Mutations in a nanobody modelled against a HicB family antitoxin

The starting design is a 125-residue nanobody, modelled with its CDR3 lying along a strand of a bacterial HicB family antitoxin from a type II toxin-antitoxin system. All complexes here are computed models, and all binding outcomes are predictions drawn from them, not measurements.

Target sequence: MKVTSYFEGTYPNITRWLTHGWIEIGEDEYSESFIRALDEGGMVWEGESSYKTIDQALQDLEAGLEAIIEDFGI

Starting nanobody sequence: EVQLVESGGGLVQPGGSLRLSCAASGVTSSFYTVGWFRQAPGKGREFVATHQVYGDSSRTNYADSVKGRFTISRDNAGNSVYLQMNSLRAEDTAVYYCLFRTWYRGSGGPVDYYWGQGTQVTVSS

Co-folded model of the target and the binder:
Amino acid sequence: MKVTSYFEGTYPNITRWLTHGWIEIGEDEYSESFIRALDEGGMVWEGESSYKTIDQALQDLEAGLEAIIEDFGI
Amino acid sequence: EVQLVESGGGLVQPGGSLRLSCAASGVTSSFYTVGWFRQAPGKGREFVATHQVYGDSSRTNYADSVKGRFTISRDNAGNSVYLQMNSLRAEDTAVYYCLFRTWYRGSGGPVDYYWGQGTQVTVSS
Repeated sequence: MKVTSYFEGTYPNITRWLTHGWIEIGEDEYSESFIRALDEGGMVWEGESSYKTIDQALQDLEAGLEAIIEDFGI
Repeated sequence: EVQLVESGGGLVQPGGSLRLSCAASGVTSSFYTVGWFRQAPGKGREFVATHQVYGDSSRTNYADSVKGRFTISRDNAGNSVYLQMNSLRAEDTAVYYCLFRTWYRGSGGPVDYYWGQGTQVTVSS
């Protein structure tokens, strides 16, 4: 039996973005952001330098991807 | 508004070299990507090389198929980006497009995407 994962239900924009590009979480050599969205053309969105929890970081990314997914036609 | 003008395409023999140029105007962001994508007949547009600018820092990325043969560079005095293409092969034949793209820091919103009109590169004996 297959069920929709909790992640897909909580983070539908992130789930959709991952069919097109990827995300990075953690330290980066070039950016001070903790969480980022990228595709082959590079950075598309970046968040804050730190968050209290990983869920807060994912929530910020989820919100940030809303308009980007529409613009990209994903 | 950003405007992009490509030049430098042409016909070249396998093993030859070409240098593409992209003159960008209207760039006001300190956080952007410039670079090159290409499109062969009947195929989608594919990544070639990008230069991502983070204020005073930058990151360069290449597609695996061009690593060691192509070099992206930028003119510090102007808003021009270049693609030096060496050891050209038949599979490099494509229309090469210059890309300029910004990204958002914080709340999401549309990224600005600008493409040039393309310059044809043909590698044939």

Residues are numbered sequentially along each chain, not by an antibody scheme. In the nanobody's CDR3, Trp103 to Gly106 follow the target's Val44–Glu46 strand, Arg101 reaches the target's Asp39–Met43 loop, and Pro110 and Val111 meet a helix at Asp71 and Phe72. Thr33 of CDR1, Gln52 of CDR2 and the framework residues Phe37 and Phe47 also contact that loop, while Tyr54 and Arg59 of CDR2 rest against the target's Tyr30. Each variant is made from, and compared with, the best design so far, called the working design.

S58Y, in CDR2, leaves the predicted binding about the same. Serine and tyrosine both only graze the target's Tyr30, so the added ring finds no substantial contact. The starting design remains the working design.

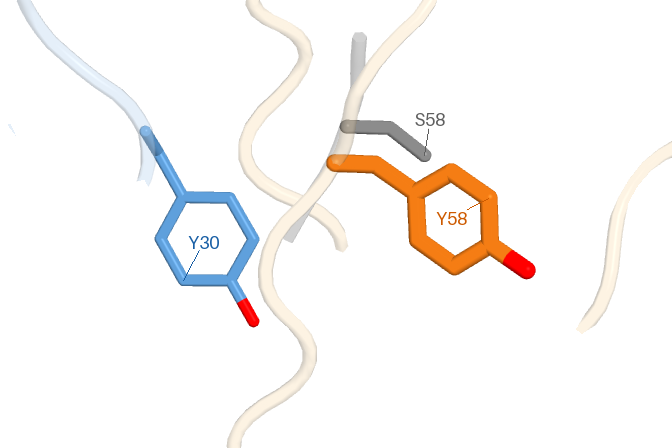
S58Y beside the target's Tyr30, with the old side chain in gray, the new one in orange and target residues in blue. These views use one predicted model apiece and draw its polar contacts as dashes; the text counts only contacts that most of the models share.

S58L gives a better predicted binder and is carried forward. Leucine also just brushes the target's Tyr30, so its own contacts do not explain the gain. Nearby, however, the nanobody's Gln52 gains hydrogen bonds to Tyr30, and its Tyr54 gains one to the backbone of the target's Glu32. Leucine may act indirectly, by settling CDR2 in a way that tyrosine does not.

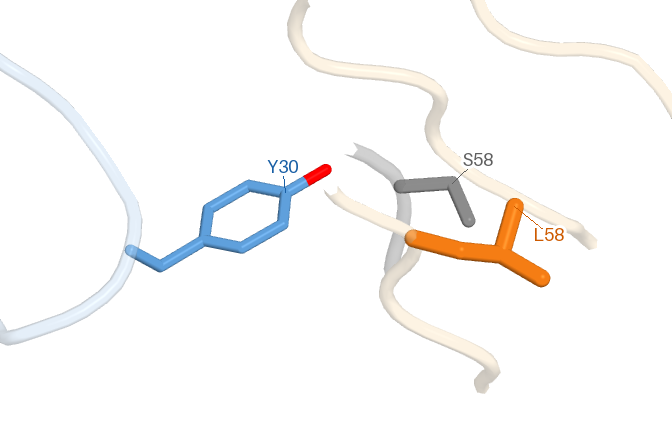
S58L beside the target's Tyr30.

Y113K, in CDR3, comes out ahead in the prediction and joins the working design. The tyrosine has no steady target contact, the lysine only skims the target's Phe72, and a hydrogen bond from the nanobody's Gln52 to Tyr30 disappears. These contacts do not account for the gain, though added positive charge may suit so acidic a target.

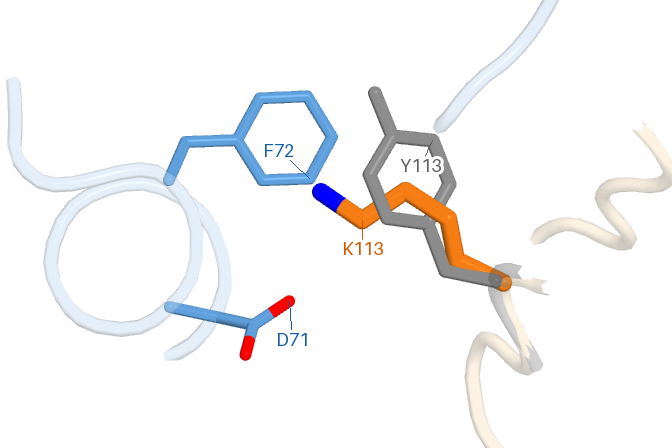
Y113K with the target's Asp71 and Phe72.

W103Y, also in CDR3, produces a large predicted loss and is discarded. Tryptophan covers the target's Met43, Val44 and Glu46 and hydrogen-bonds to Glu46. Tyrosine still meets Met43 and Glu46 but loses both Val44 and the hydrogen bond. Elsewhere in the nanobody, Phe37 parts from the target's Gly41, and Tyr54 loses contacts at Ser31 and Glu32. The indole's breadth and the position of its NH probably fit this strand better than a phenol can.

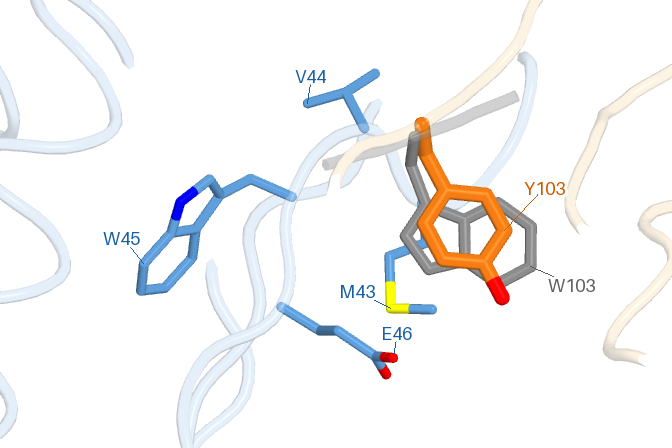
W103Y against the target's Met43, Val44, Trp45 and Glu46.

With Y54F, in CDR2, the modelled interaction is essentially unchanged, and tyrosine stays. Tyr54 touches the target's Tyr30, Ser31, Glu32, Met43 and Glu46, with hydrogen bonds to Glu46 and the Glu32 backbone. Phenylalanine retains only Tyr30 and Met43. The polar contacts thus seem to add little net benefit, perhaps because they replace similar bonds to water.

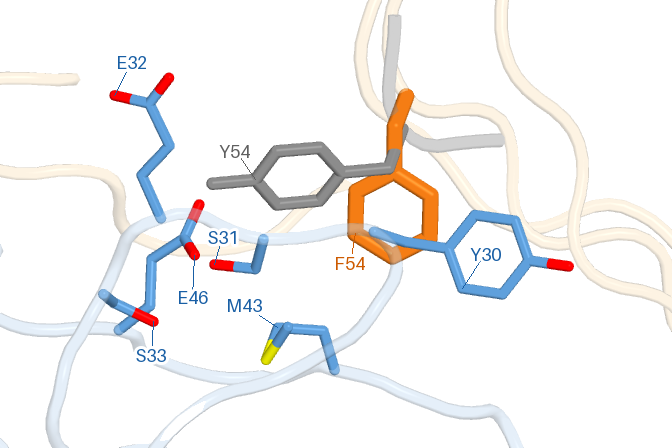
Y54F among the target's Tyr30, Glu32, Met43 and Glu46.

T33D in CDR1, together with R105K in CDR3, makes a much poorer predicted binder, and neither is kept. The pose shifts. Thr33 sits against the target's Gly41 and bonds to its backbone, whereas aspartate contacts Gly42 and the Met43 backbone. Arg105 forms salt bridges with the target's Glu32 and Glu46, whereas lysine keeps Glu32, leaves Glu46 and reaches Glu29 and Tyr30. The nanobody's Gln52 also loses its hold on Met43. A new carboxylate beside an acidic loop is a plausible liability, but the two mutations cannot be judged separately.

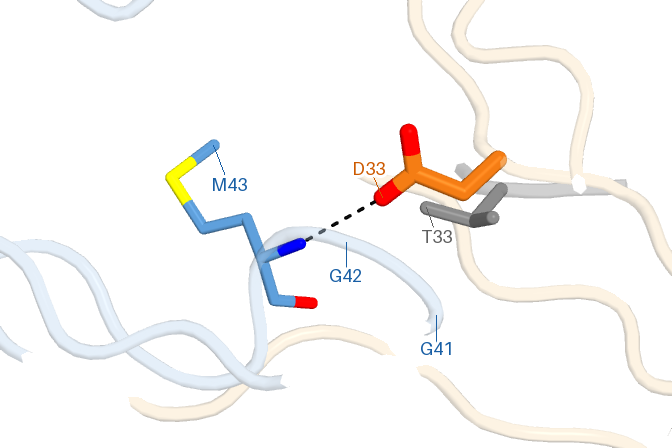
T33D beside the target's Gly41, Gly42 and Met43.

Y104K with K113Y, both in CDR3, falls far behind in the prediction and is set aside. Tyr104 lies against the target's Trp45 and pairs its backbone with Val44 and Glu46, much as neighbouring strands do in a sheet. Lysine loses this pairing and makes only glancing contact with Trp45 and Glu46, while the restored Tyr113 rests against the target's Phe72. Disrupted pairing is a likely contributor, but K113Y also reverses an earlier predicted gain, so the loss cannot be assigned to Y104K alone.

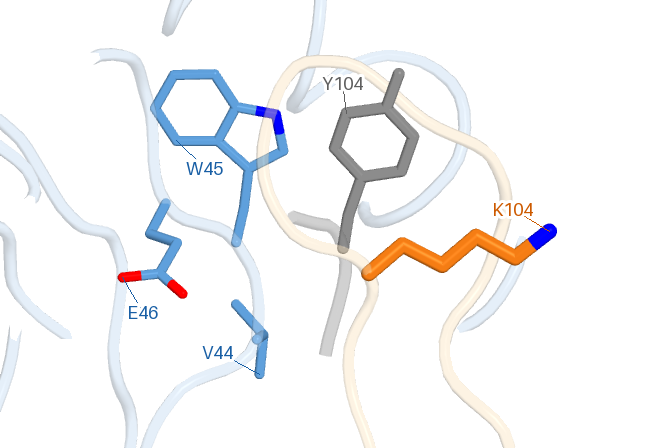
Y104K along the target's Val44, Trp45 and Glu46.

Y54M makes the modelled interaction much weaker and is not retained. Of the tyrosine's contacts, methionine keeps only the one with the target's Tyr30. New backbone hydrogen bonds from the nanobody's Gly106 to Trp45 and Glu46 do not compensate. Since phenylalanine is tolerated and still reaches Met43, this position appears to need a flat, rigid ring spanning Tyr30 and Met43, which a flexible hydrophobic chain fails to replace.

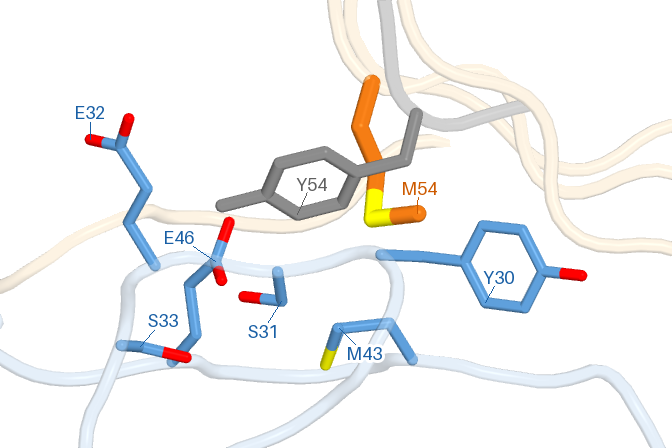
Y54M among the target's Tyr30, Glu32, Met43 and Glu46.

R101Y, in CDR3, brings a large predicted loss, so arginine stays. Arg101 forms a salt bridge with the target's Asp39, lies against Gly41 and hydrogen-bonds to the backbones of Gly41 and Gly42. With tyrosine, the model finds no reliable placement for the nanobody. A guanidinium group can serve a carboxylate and several backbone carbonyls at once, which a neutral phenol is unlikely to do.

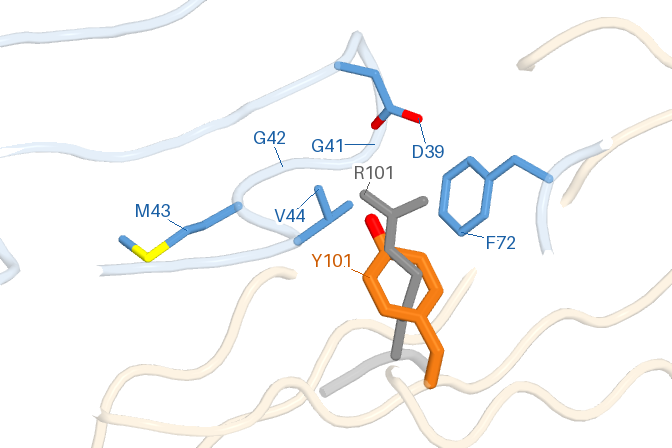
R101Y at the target's Asp39, Gly41 and Gly42.

R101E comes out far behind in the prediction and is dropped. The complex is again too uncertain for new contacts to be described. Glutamate removes the arginine's hydrogen-bond donors and would bring negative charge near the target's Asp39. As neutral tyrosine also fares badly, losing the arginine's interactions may be enough to explain the result even without repulsion.

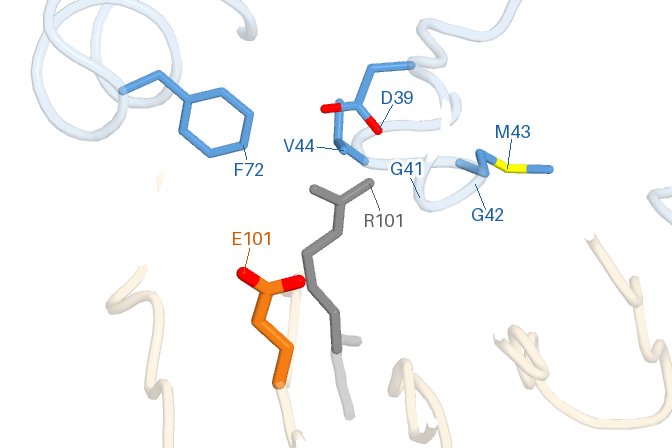
R101E at the target's Asp39, Gly41 and Gly42.

S57R, in CDR2, strengthens the modelled interaction and enters the working design. Serine touches only the target's Tyr30. Arginine preserves that contact and adds a hydrogen bond to the Ser31 backbone and a salt bridge with Glu32. Its length and positive charge appear well matched to this acidic loop.

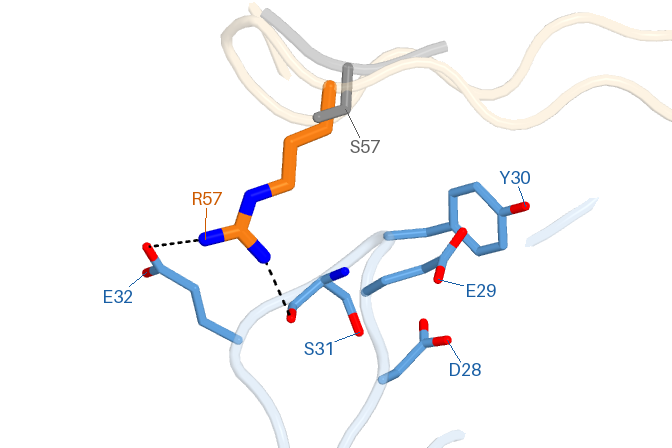
S57R beside the target's Tyr30, Ser31 and Glu32.

G109I, in CDR3, yields neither a predicted gain nor a loss and is not adopted. Glycine and isoleucine alike lack steady contact with the target. The position seems to have room for a branched side chain but no surface to bury it against.

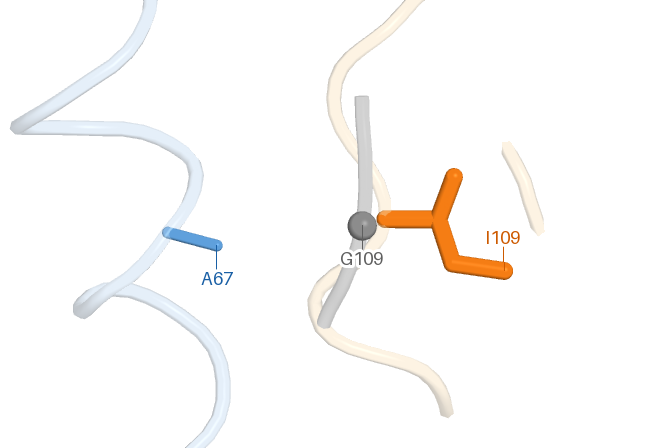
G109I with the target's Ala67.

V34M in CDR1, combined with Q52E in CDR2, gives a poorer predicted binder, and the working design stands. Neither residue at position 34 has steady target contact. Gln52 leans against the target's Met43 and bonds to its backbone, while glutamate touches Gly42 instead. The nanobody's Tyr54 loses its hydrogen bonds to Glu32 and Glu46, although Arg57 gains one to the Glu29 backbone. The visible changes centre on CDR2, but this variant alone cannot apportion the loss.

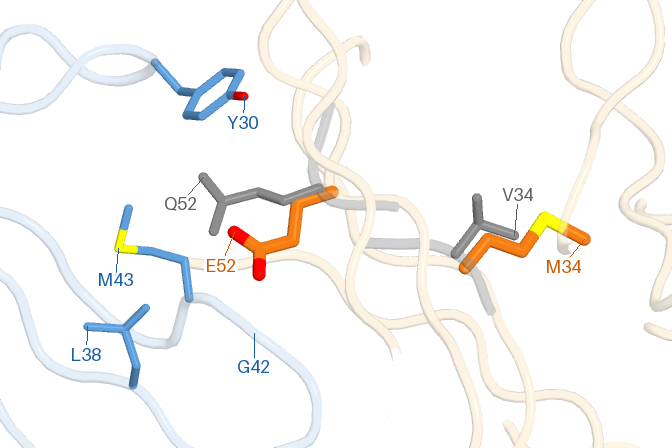
Q52E, from the variant also carrying V34M, with the target's Tyr30, Leu38, Gly42 and Met43.

Q52E alone makes the modelled interaction much weaker and is not carried forward. Glutamate keeps a hydrogen bond to the target's Met43 backbone, but its packing moves from Met43 to Gly42, and the nanobody's Tyr54 loses the same bonds as before. New links from Arg57 to the target's Glu29 and from Arg59 to Asp28 do not offset the loss. Glutamine and glutamate are close in shape, so negative charge against an acidic surface is the likely cause. V34M appears to soften the penalty, for reasons the contacts do not reveal.

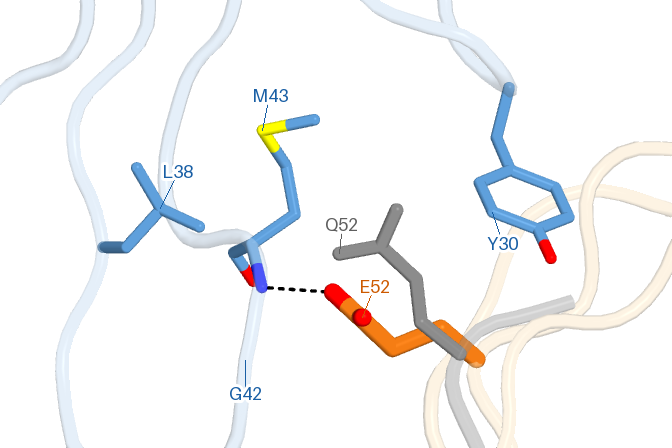
Q52E with the target's Tyr30, Leu38, Gly42 and Met43.

G108S, in CDR3, leaves the prediction about level, and glycine is retained. Neither residue engages the target steadily. The nanobody's Tyr104 picks up a contact with the target's Ile68, without a clear predicted benefit.

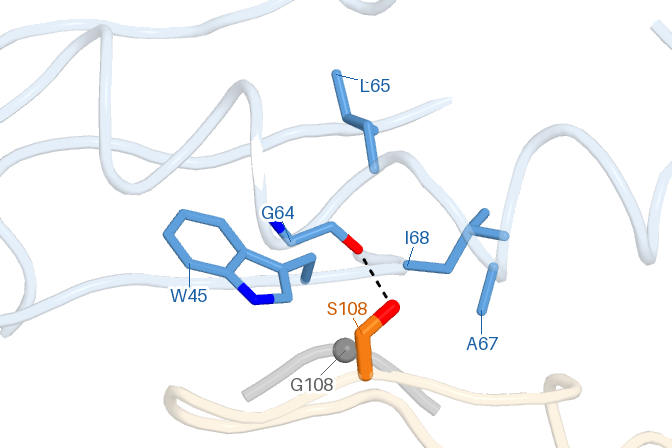
G108S with the target's Trp45, Ala67 and Ile68.

R105V with V111L, both in CDR3, gives a predicted gain, and the pair joins the working design. Val105 stays against the target's Glu46 but gives up the arginine's salt bridge. In the working design Val111 touches only the target's Phe72, whereas the longer leucine reaches Val44 as well. The nanobody's Tyr104 also gains contacts with the helix at Ala67 and Ile68, plus a hydrogen bond to Asp71. Fuller packing between the target's strand and helix may outweigh the lost ion pair, though neither mutation can be credited alone.

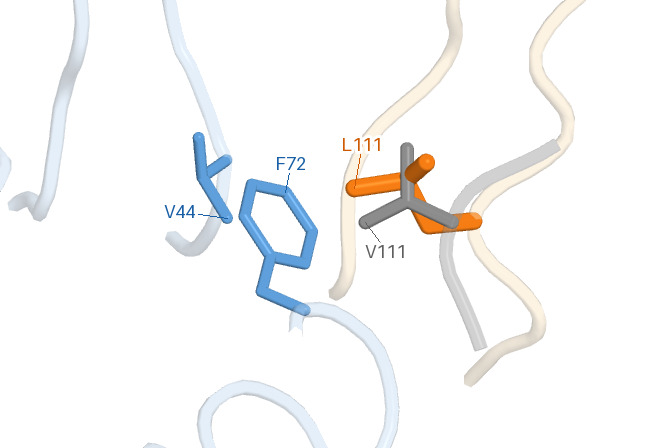
V111L against the target's Val44 and Phe72.

R101E, made on this updated working design, is a far poorer predicted binder and is discarded. The arginine's bonds to the target's Asp39, Gly41 and Gly42 are removed, and no dependable pose emerges. The intervening mutations do not seem to lessen the reliance on Arg101.

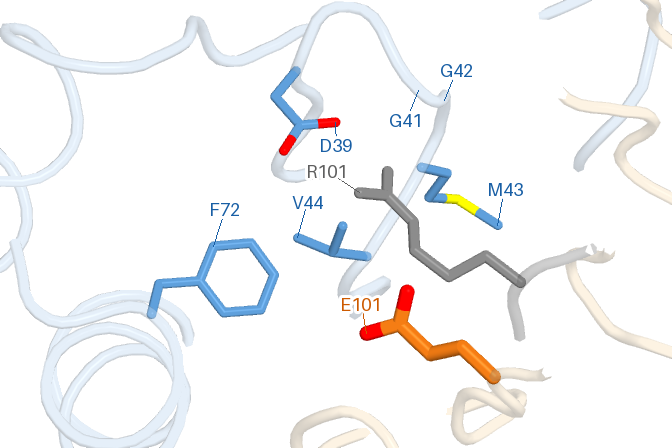
R101E in the updated working design, at the target's Asp39, Gly41 and Gly42.

The best design overall carries S57R, S58L, R105V, V111L and Y113K. It is a far better predicted binder than the starting design, and its interface is modelled with confidence.

Final nanobody sequence: EVQLVESGGGLVQPGGSLRLSCAASGVTSSFYTVGWFRQAPGKGREFVATHQVYGDRLRTNYADSVKGRFTISRDNAGNSVYLQMNSLRAEDTAVYYCLFRTWYVGSGGPLDKYWGQGTQVTVSS

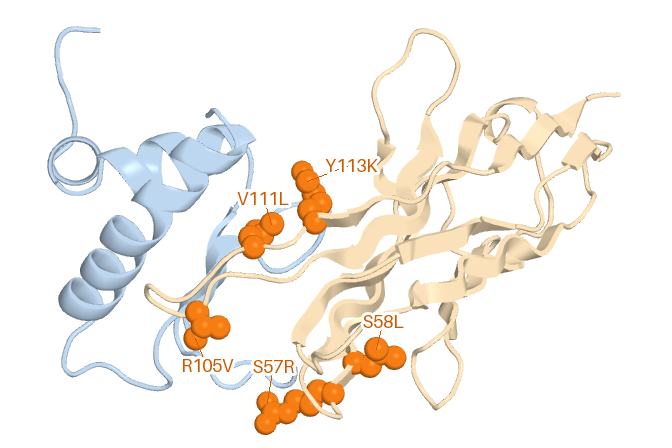
The final complex, with the target in pale blue, the nanobody in pale orange and side chains that differ from the start as orange spheres.

Against this target, the predictions favor arginine at nanobody position 101 to engage Asp39 and the Gly41–Gly42 backbone, and tryptophan at 103 to cover Met43 to Glu46. In CDR2 they favor an aromatic ring at 54 spanning the target's Tyr30 and Met43, neutral glutamine at 52, and arginine at 57 to reach Glu32. Leu58 and Lys113 are preferred too, although their own contacts do not show why. Evidence from paired mutations supports keeping Thr33, retaining Tyr104 with its backbone pairing to the target strand, and combining Val105 with Leu111, the latter against the target's Val44 and Phe72.

The predictions argue against placing acidic side chains near the target's Asp39–Met43 loop, replacing Arg101, shrinking Trp103 or removing the ring at 54. The larger side chains tried at 108 and 109 find no steady target contact and bring no predicted benefit.